Biochemist: The target is the putative bacterial iron-sulfur cluster insertion protein ErpA: MNAPADEILAPVLLTDSATDKIRSILEEENNLDLKLRVFVSGGGCSGFQYGFTFEETAAADDTIVEKNGVELVIDPMSFQYLVGAEIDYKEDLEGAQFVIRNPNATTTCGCGSSFSL

The starting nanobody, numbered sequentially rather than by an antibody scheme, is: QLQLVESGGGLVQAGGSLRLSCTASGFTIMMGWFRQGPGKEREFVASINTMLGTTYYADSVKGRFTISRDNAKNTLYLQMNSLKSEDTAVYYCAASKSNVGPSEDEYDYWGKGTRVTVSS

Predicted structure:
């Protein structure tokens, strides 16, 4: 029994880049109490799509991930699709955007991001 | 307060191309383009999720228009190719701080519009 279980069982990971970007957005909005909700919704091409929104409060049954003063909240239904995912922020010559690397995703649809279990 | 400023409108011949720009003064989650032609209701054209890069298009513009965003400049673009006379409209940039669908009622922030005229 050599590694702490909590280091192995991180539910959803925020990279430093993603955390720093979210923090800068909250500072620009002058509201450091906002939480980022990540969620999954259905898509028209039979896939699922990721979504983001900012909220002031978490629900009692949300999964909450905190890193460096940033809170990520995930409802129980979306969490089933997002367990083990990594949220990153990439900036390169083609653009800057958040990227979700989801080990549960098996396919990508041309109409948007999609996956199946 | 979030402000949206469009530019790039003008007169162009049918079959031509035009690129619209919209600069946002603050944070957005959804940005999009709507248009209102003469005597018509305002209609959805295209949108993009600014955080994830996912794009959406009205059927009438698929394959001809491309929406994109330069996050470093906080600027939304609409590349319009193969323009038709029915594309003549005032084009409005719209934004939301939430992930929203193609209904204008879901967008809270609007630019003043930029006029595009396609001559035959």

Structural biologist: Every structure and binding effect here is computed, not measured.

Biochemist: Binder Thr54, in CDR2, has no stable target contact. What is your best estimate of how p.Thr54Asn affects binding?

Structural biologist: It preserves it, by this estimate. Asparagine rests against target Ser113 without evident benefit. The start remains our reference, the best design so far, on which each step builds.

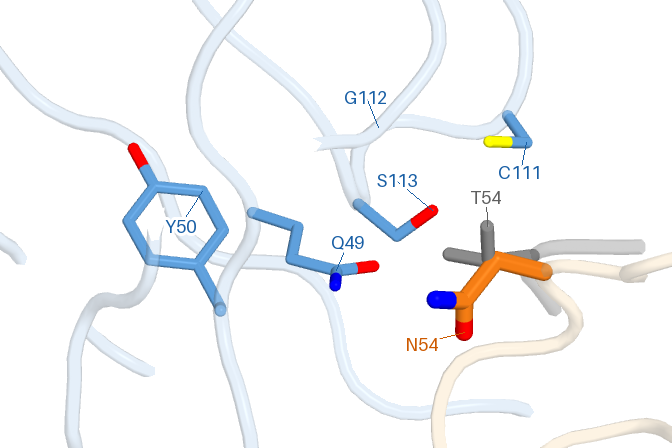
The p.Thr54Asn change near target Cys111, Gly112 and Ser113, with the old side chain gray, the new one orange and target residues blue. Dashes in these pictures mark polar contacts in a single prediction; the discussion ignores those that don't recur across predictions.

Biochemist: Binder Thr55 grazes target Cys111. What happens to affinity with p.Thr55Val?

Structural biologist: Predicted affinity holds steady. Valine makes no lasting contact, so that touch seems dispensable. The reference stays.

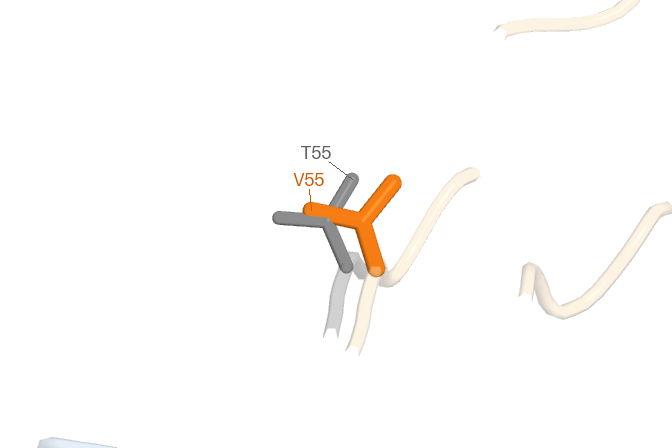
The p.Thr55Val change, with no target residue close enough to draw.

Biochemist: Binder Ser98, in CDR3, brushes target Thr53. Does p.Ser98Leu improve or worsen binding?

Structural biologist: Neither; it looks neutral in the prediction. Leucine only skims target Thr53 and Phe54, probably burying little surface. Serine stays.

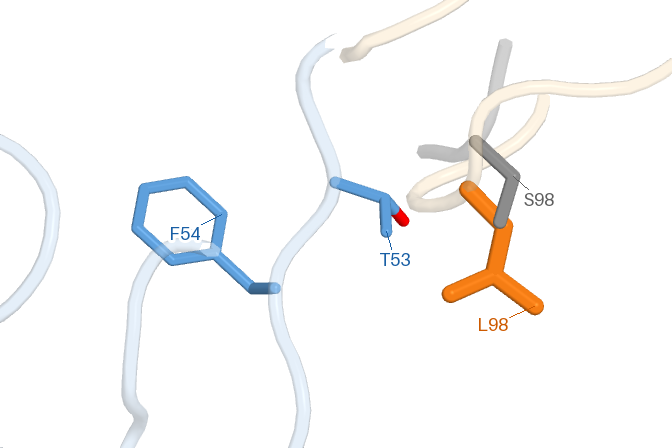
The p.Ser98Leu change beside target Thr53 and Phe54.

Biochemist: Binder Leu52 lies against target Tyr50, Gly51, Phe52, Phe98 and Ile100. Does p.Leu52Ala strengthen, weaken or preserve binding?

Structural biologist: Preserves it, by this estimate, so leucine stays. Alanine still reaches target Tyr50 and Phe52. Binder Met51 loses its backbone hydrogen bond to target Phe98, but new bonds to the target backbone may compensate: binder Asn49 to Phe52, and binder Asp70 and Asn71 to Ala96.

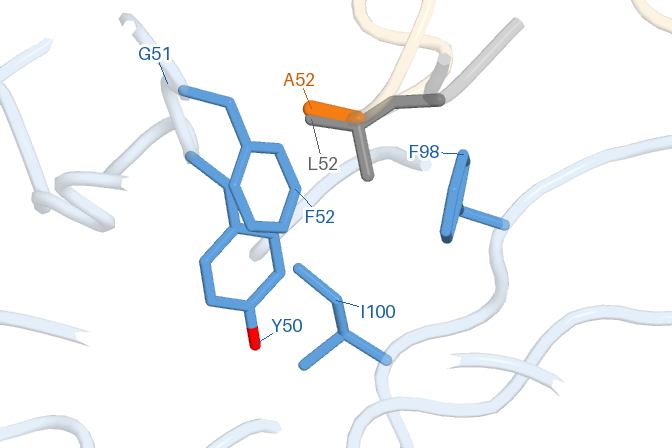
The p.Leu52Ala change among target Tyr50, Gly51, Phe52, Phe98 and Ile100.

Biochemist: Binder Gly53 just reaches target Gln97. How does affinity respond to p.Gly53Asn?

Structural biologist: Computed affinity holds steady. Asparagine contacts that glutamine and hydrogen-bonds to it, perhaps merely replacing bonds to water. The reference stands.

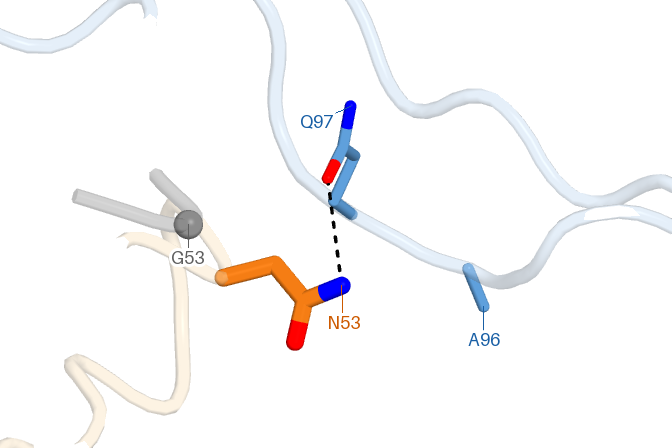
The p.Gly53Asn change beside target Ala96 and Gln97.

Biochemist: Binder Met51 sits against target Phe52 and Phe98, with a backbone hydrogen bond to the latter. Does p.Met51Tyr improve or worsen binding?

Structural biologist: Worsens it, as modelled, so methionine stays. No reliable bound arrangement emerges, so I can only infer that a rigid ring fits these aromatic strand residues less well than a flexible, nonpolar chain.

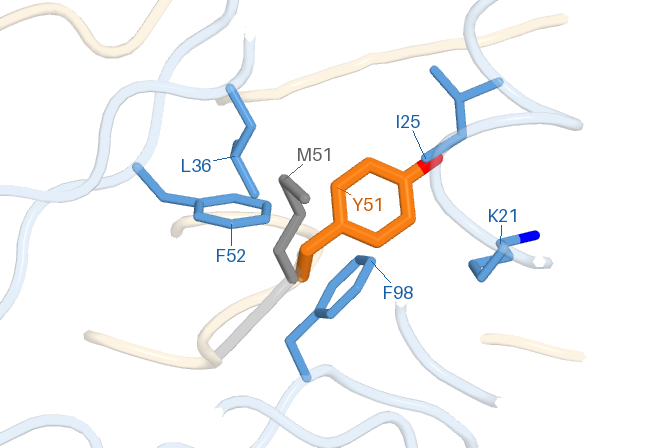
The p.Met51Tyr change near target Ile25, Leu36, Phe52 and Phe98.

Biochemist: Binder Tyr56 leans on target Gln49 and hydrogen-bonds to it. What is your estimate for p.Tyr56Met?

Structural biologist: Binding is preserved, by this estimate. Methionine keeps neither interaction, suggesting they add little in this design. Tyrosine stays.

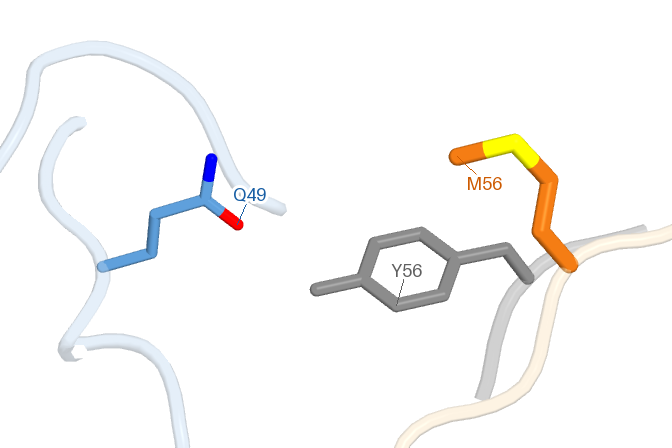
The p.Tyr56Met change beside target Gln49.

Biochemist: Back to binder Leu52, on the patch around target Phe52, Phe98 and Ile100. What happens to affinity with p.Leu52Arg?

Structural biologist: Predicted affinity falls, and the binder cannot be placed with confidence. This hydrophobic patch seems to tolerate a smaller side chain better than a long, charged one. Leucine stays.

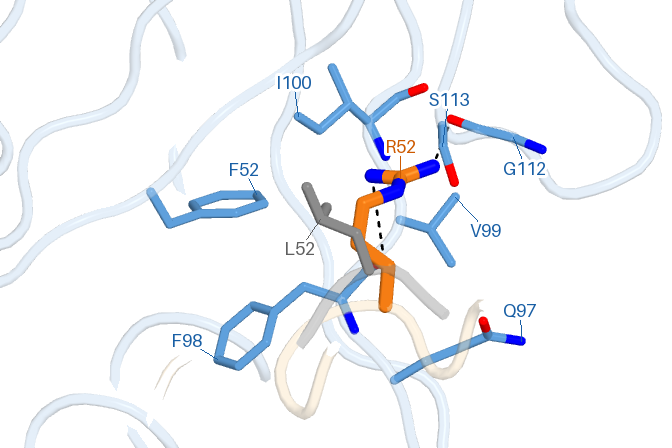
The p.Leu52Arg change near target Phe52, Phe98, Ile100 and Ser113.

Biochemist: Binder Tyr107, in CDR3, makes no persistent target contact. Does p.Tyr107Trp improve or worsen binding?

Structural biologist: Improves it, in the prediction, and this variant becomes the reference. Tryptophan makes no persistent contact either, so the contacts don't explain the gain.

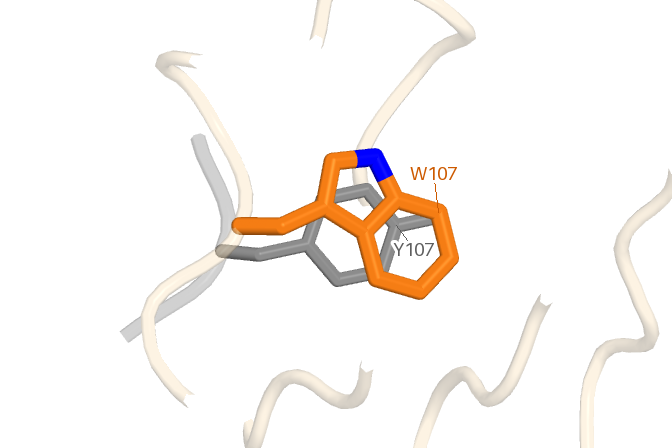
The p.Tyr107Trp change, with no target residue within drawing range.

Biochemist: Binder Asn99, also in CDR3, rests on target Phe39. Does p.Asn99Thr strengthen, weaken or preserve binding?

Structural biologist: Strengthens it greatly, by this estimate, giving a new reference. Threonine lies against target Gly51, and both its backbone and its hydroxyl hydrogen-bond to the backbone of target Phe52. Binder Met51 now reaches target Leu36, and the backbone of binder Lys97 bonds to target Thr53, although binder Leu52 leaves target Tyr50. Threonine favors extended conformations, so it probably helps the loop pair with this target strand.

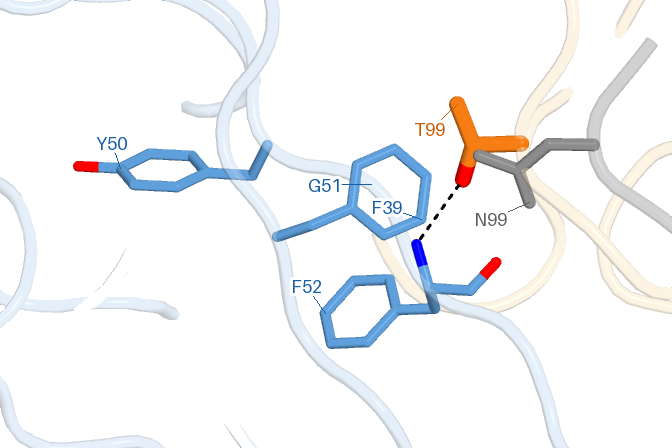
The p.Asn99Thr change beside target Phe39, Tyr50, Gly51 and Phe52.

Biochemist: With binder Thr99 now against target Gly51 and bonded to Phe52, what does p.Thr99Gly do to affinity?

Structural biologist: Modelled affinity falls. Glycine keeps the backbone bond, and binder Val100 meets target Phe39, but the hydroxyl bond and the contact with target Gly51 vanish. The side chain itself appears to matter, and glycine may also loosen the loop. Threonine stays.

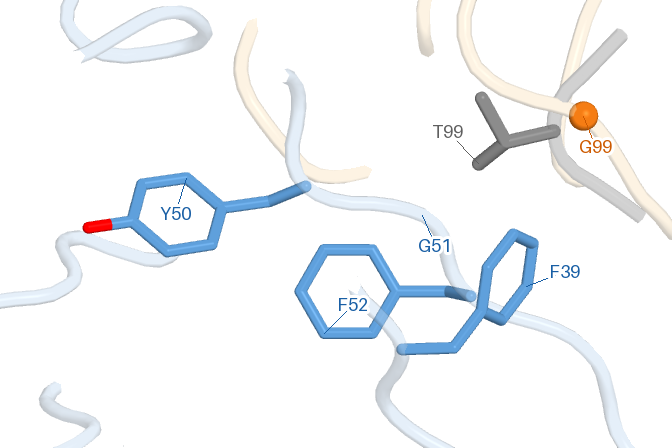
The p.Thr99Gly change beside target Phe39, Tyr50, Gly51 and Phe52.

Biochemist: Binder Asn49, in CDR2, has no regular target partner. Does p.Asn49Asp improve or worsen binding?

Structural biologist: Improves it, as computed, and the change joins the reference. Aspartate has no regular partner either, but binder Tyr56 gains hydrogen bonds to target Gln49 and Ser113. The effect may be indirect, through how the loop sits.

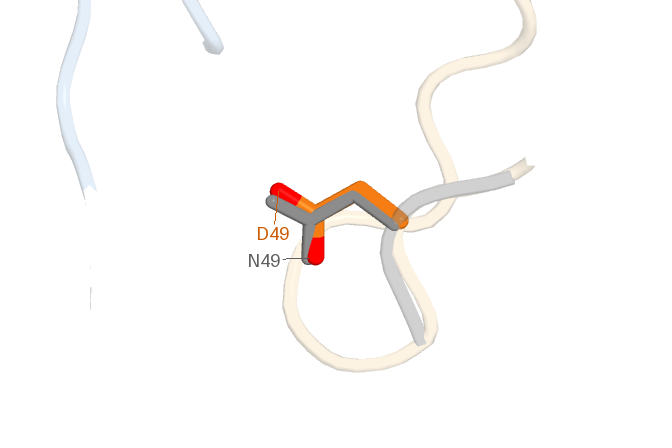
The p.Asn49Asp change, with no target residue near enough to show.

Biochemist: Binder Thr99 still engages target Gly51 and Phe52. What is your estimate for p.Thr99Asn in this reference?

Structural biologist: It weakens binding sharply, by this estimate. Asparagine returns to target Phe39 and gives up the strand bonds. Binder Ile29, Met51 and Thr54 lose target Phe52, Leu36 and Cys111, respectively, while binder Asn71 bonds to the backbone of target Ala96. Threonine stays; it seems to help seat the wider interface.

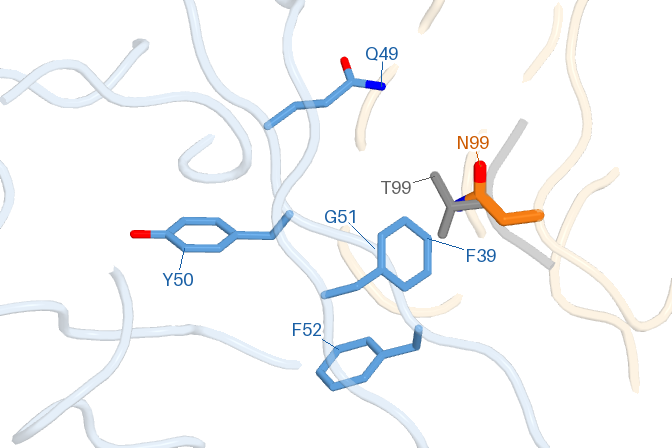
The p.Thr99Asn change near target Phe39, Gly51 and Phe52.

Biochemist: Binder Thr54 now touches target Cys111 and Ser113, hydrogen-bonding to the serine. What happens to affinity with p.Thr54Ser?

Structural biologist: Expected affinity holds steady. The new residue keeps that bond, touches target Cys111 and bonds to its backbone. Threonine's methyl group looks optional, but the reference is unchanged.

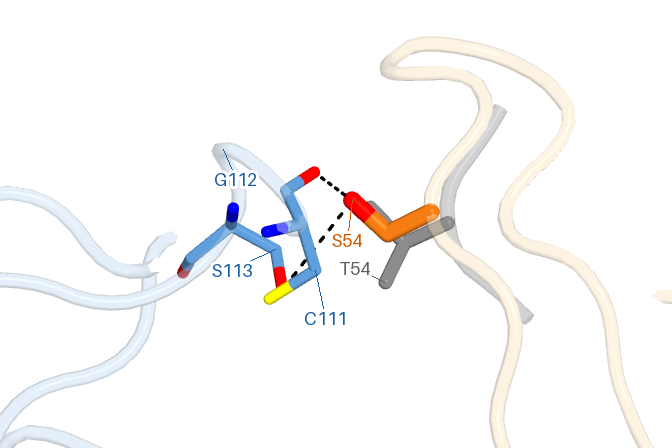
The p.Thr54Ser change beside target Cys111, Gly112 and Ser113.

Biochemist: Binder Ser98 now hydrogen-bonds to target Thr53. Does p.Ser98Asp improve or worsen binding?

Structural biologist: Worsens it, in the prediction. Aspartate keeps the bond and presses against that threonine. Binder Asn74 gains a bond to target Glu28, while binder Thr54 loses its bond to target Ser113. Stripping water from the carboxylate may cost more than the new contacts repay. Serine stays.

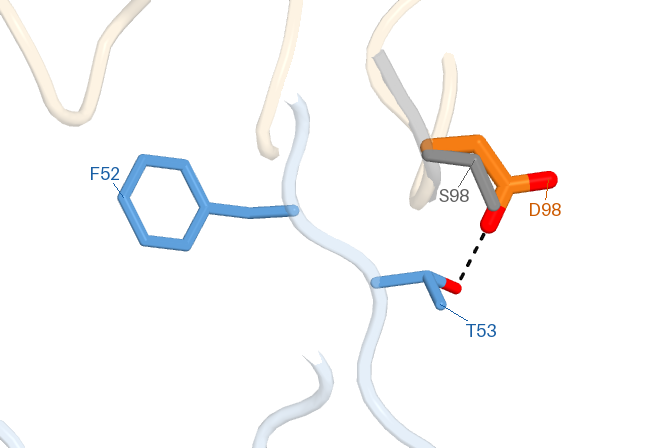
The p.Ser98Asp change beside target Phe52 and Thr53.

Biochemist: Binder Asp105, in CDR3, has no sustained target contact. Does p.Asp105Ser strengthen, weaken or preserve binding?

Structural biologist: Preserves it, by this estimate. Serine has none either, so the charge here seems unimportant. The reference stands.

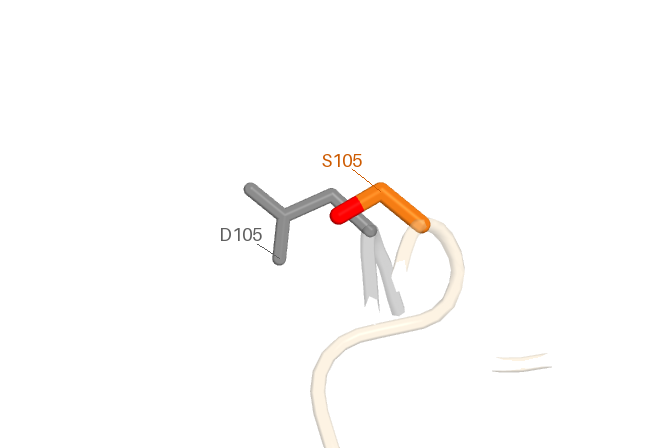
The p.Asp105Ser change, with no target residue close enough to draw.

Biochemist: Binder Thr99 lies against target Gly51 and bonds to Phe52. How does affinity respond to p.Thr99Asp?

Structural biologist: Modelled affinity falls steeply. Like asparagine, aspartate sits on target Phe39 without the strand bonds, with the same gains and losses elsewhere. Since both behave alike, shape and hydrogen-bond geometry probably matter more than charge. Threonine stays.

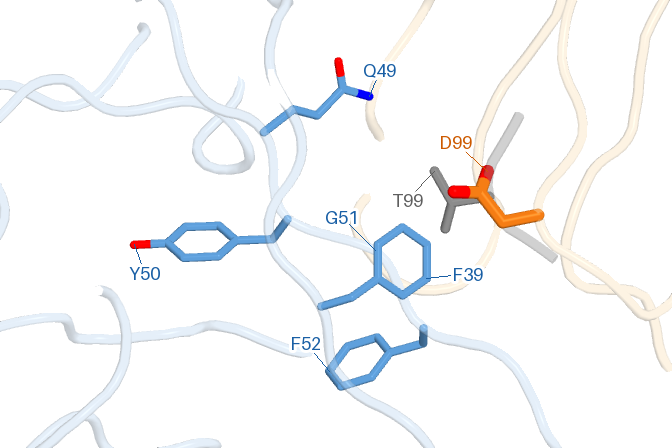
The p.Thr99Asp change near target Phe39, Gly51 and Phe52.

Biochemist: Binder Trp107 still lacks a stable target contact. Does p.Trp107Tyr improve or worsen binding?

Structural biologist: Neither; it looks neutral in the prediction, and tyrosine also stays clear of lasting contact. Tryptophan remains in the reference, but its earlier advantage doesn't show here, so that gain is uncertain or depends on the background.

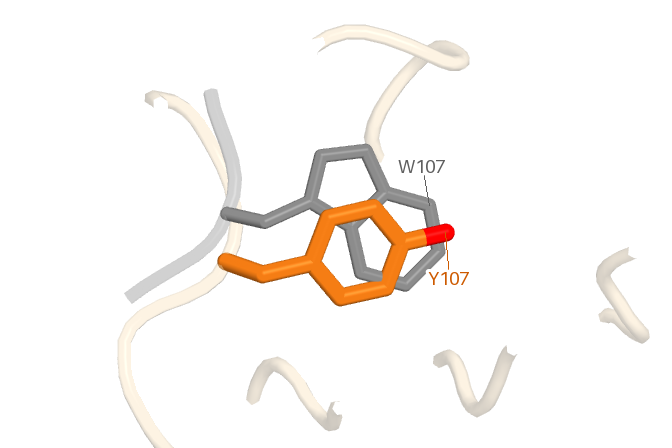
The p.Trp107Tyr change, with no target residue within drawing range.

Biochemist: Binder Met51 now nestles against target Leu36, Phe52 and Phe98, keeping its backbone bond. What is your best estimate for p.Met51Lys?

Structural biologist: It weakens binding greatly, by this estimate, and no dependable complex emerges. Lysine is flexible like methionine, but would probably bury a charge among hydrophobic residues. Methionine stays.

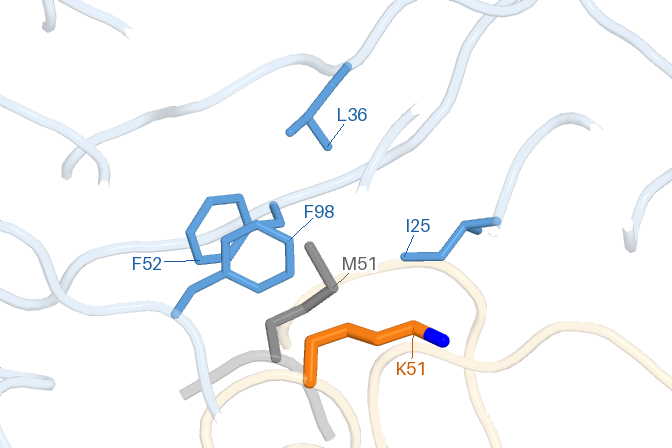
The p.Met51Lys variant laid onto the earlier design's pose, near target Ile25, Leu36, Phe52 and Phe98.

Biochemist: Which design ranks best overall?

Structural biologist: The one carrying p.Asn49Asp, p.Asn99Thr and p.Tyr107Trp, with a confidently modelled interface and far better predicted binding than the start: QLQLVESGGGLVQAGGSLRLSCTASGFTIMMGWFRQGPGKEREFVASIDTMLGTTYYADSVKGRFTISRDNAKNTLYLQMNSLKSEDTAVYYCAASKSTVGPSEDEWDYWGKGTRVTVSS

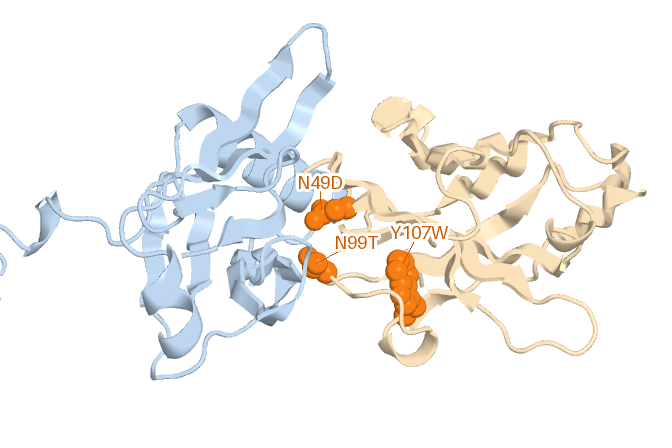
The final complex, with the target pale blue, the binder pale orange and side chains that differ from the start as orange spheres.

Biochemist: What does this target want from a binder?

Structural biologist: The predictions favor threonine at binder position 99, bonding to the target strand at Phe52, and flexible, nonpolar methionine at 51, against target Leu36, Phe52 and Phe98. Binder position 52 accepts leucine or alanine, 54 accepts threonine or serine, and aspartate at 49 seems to help indirectly. The case for binder Trp107 is weaker.

Binder Phe27 and Ile29 cover target Phe54 and its neighbors, and binder Lys97 forms a salt bridge with Glu29 on a target helix, though no step tests them. In the binder, the predictions argue against tyrosine or lysine at 51, arginine at 52, aspartate at 98, and glycine or especially asparagine or aspartate at 99.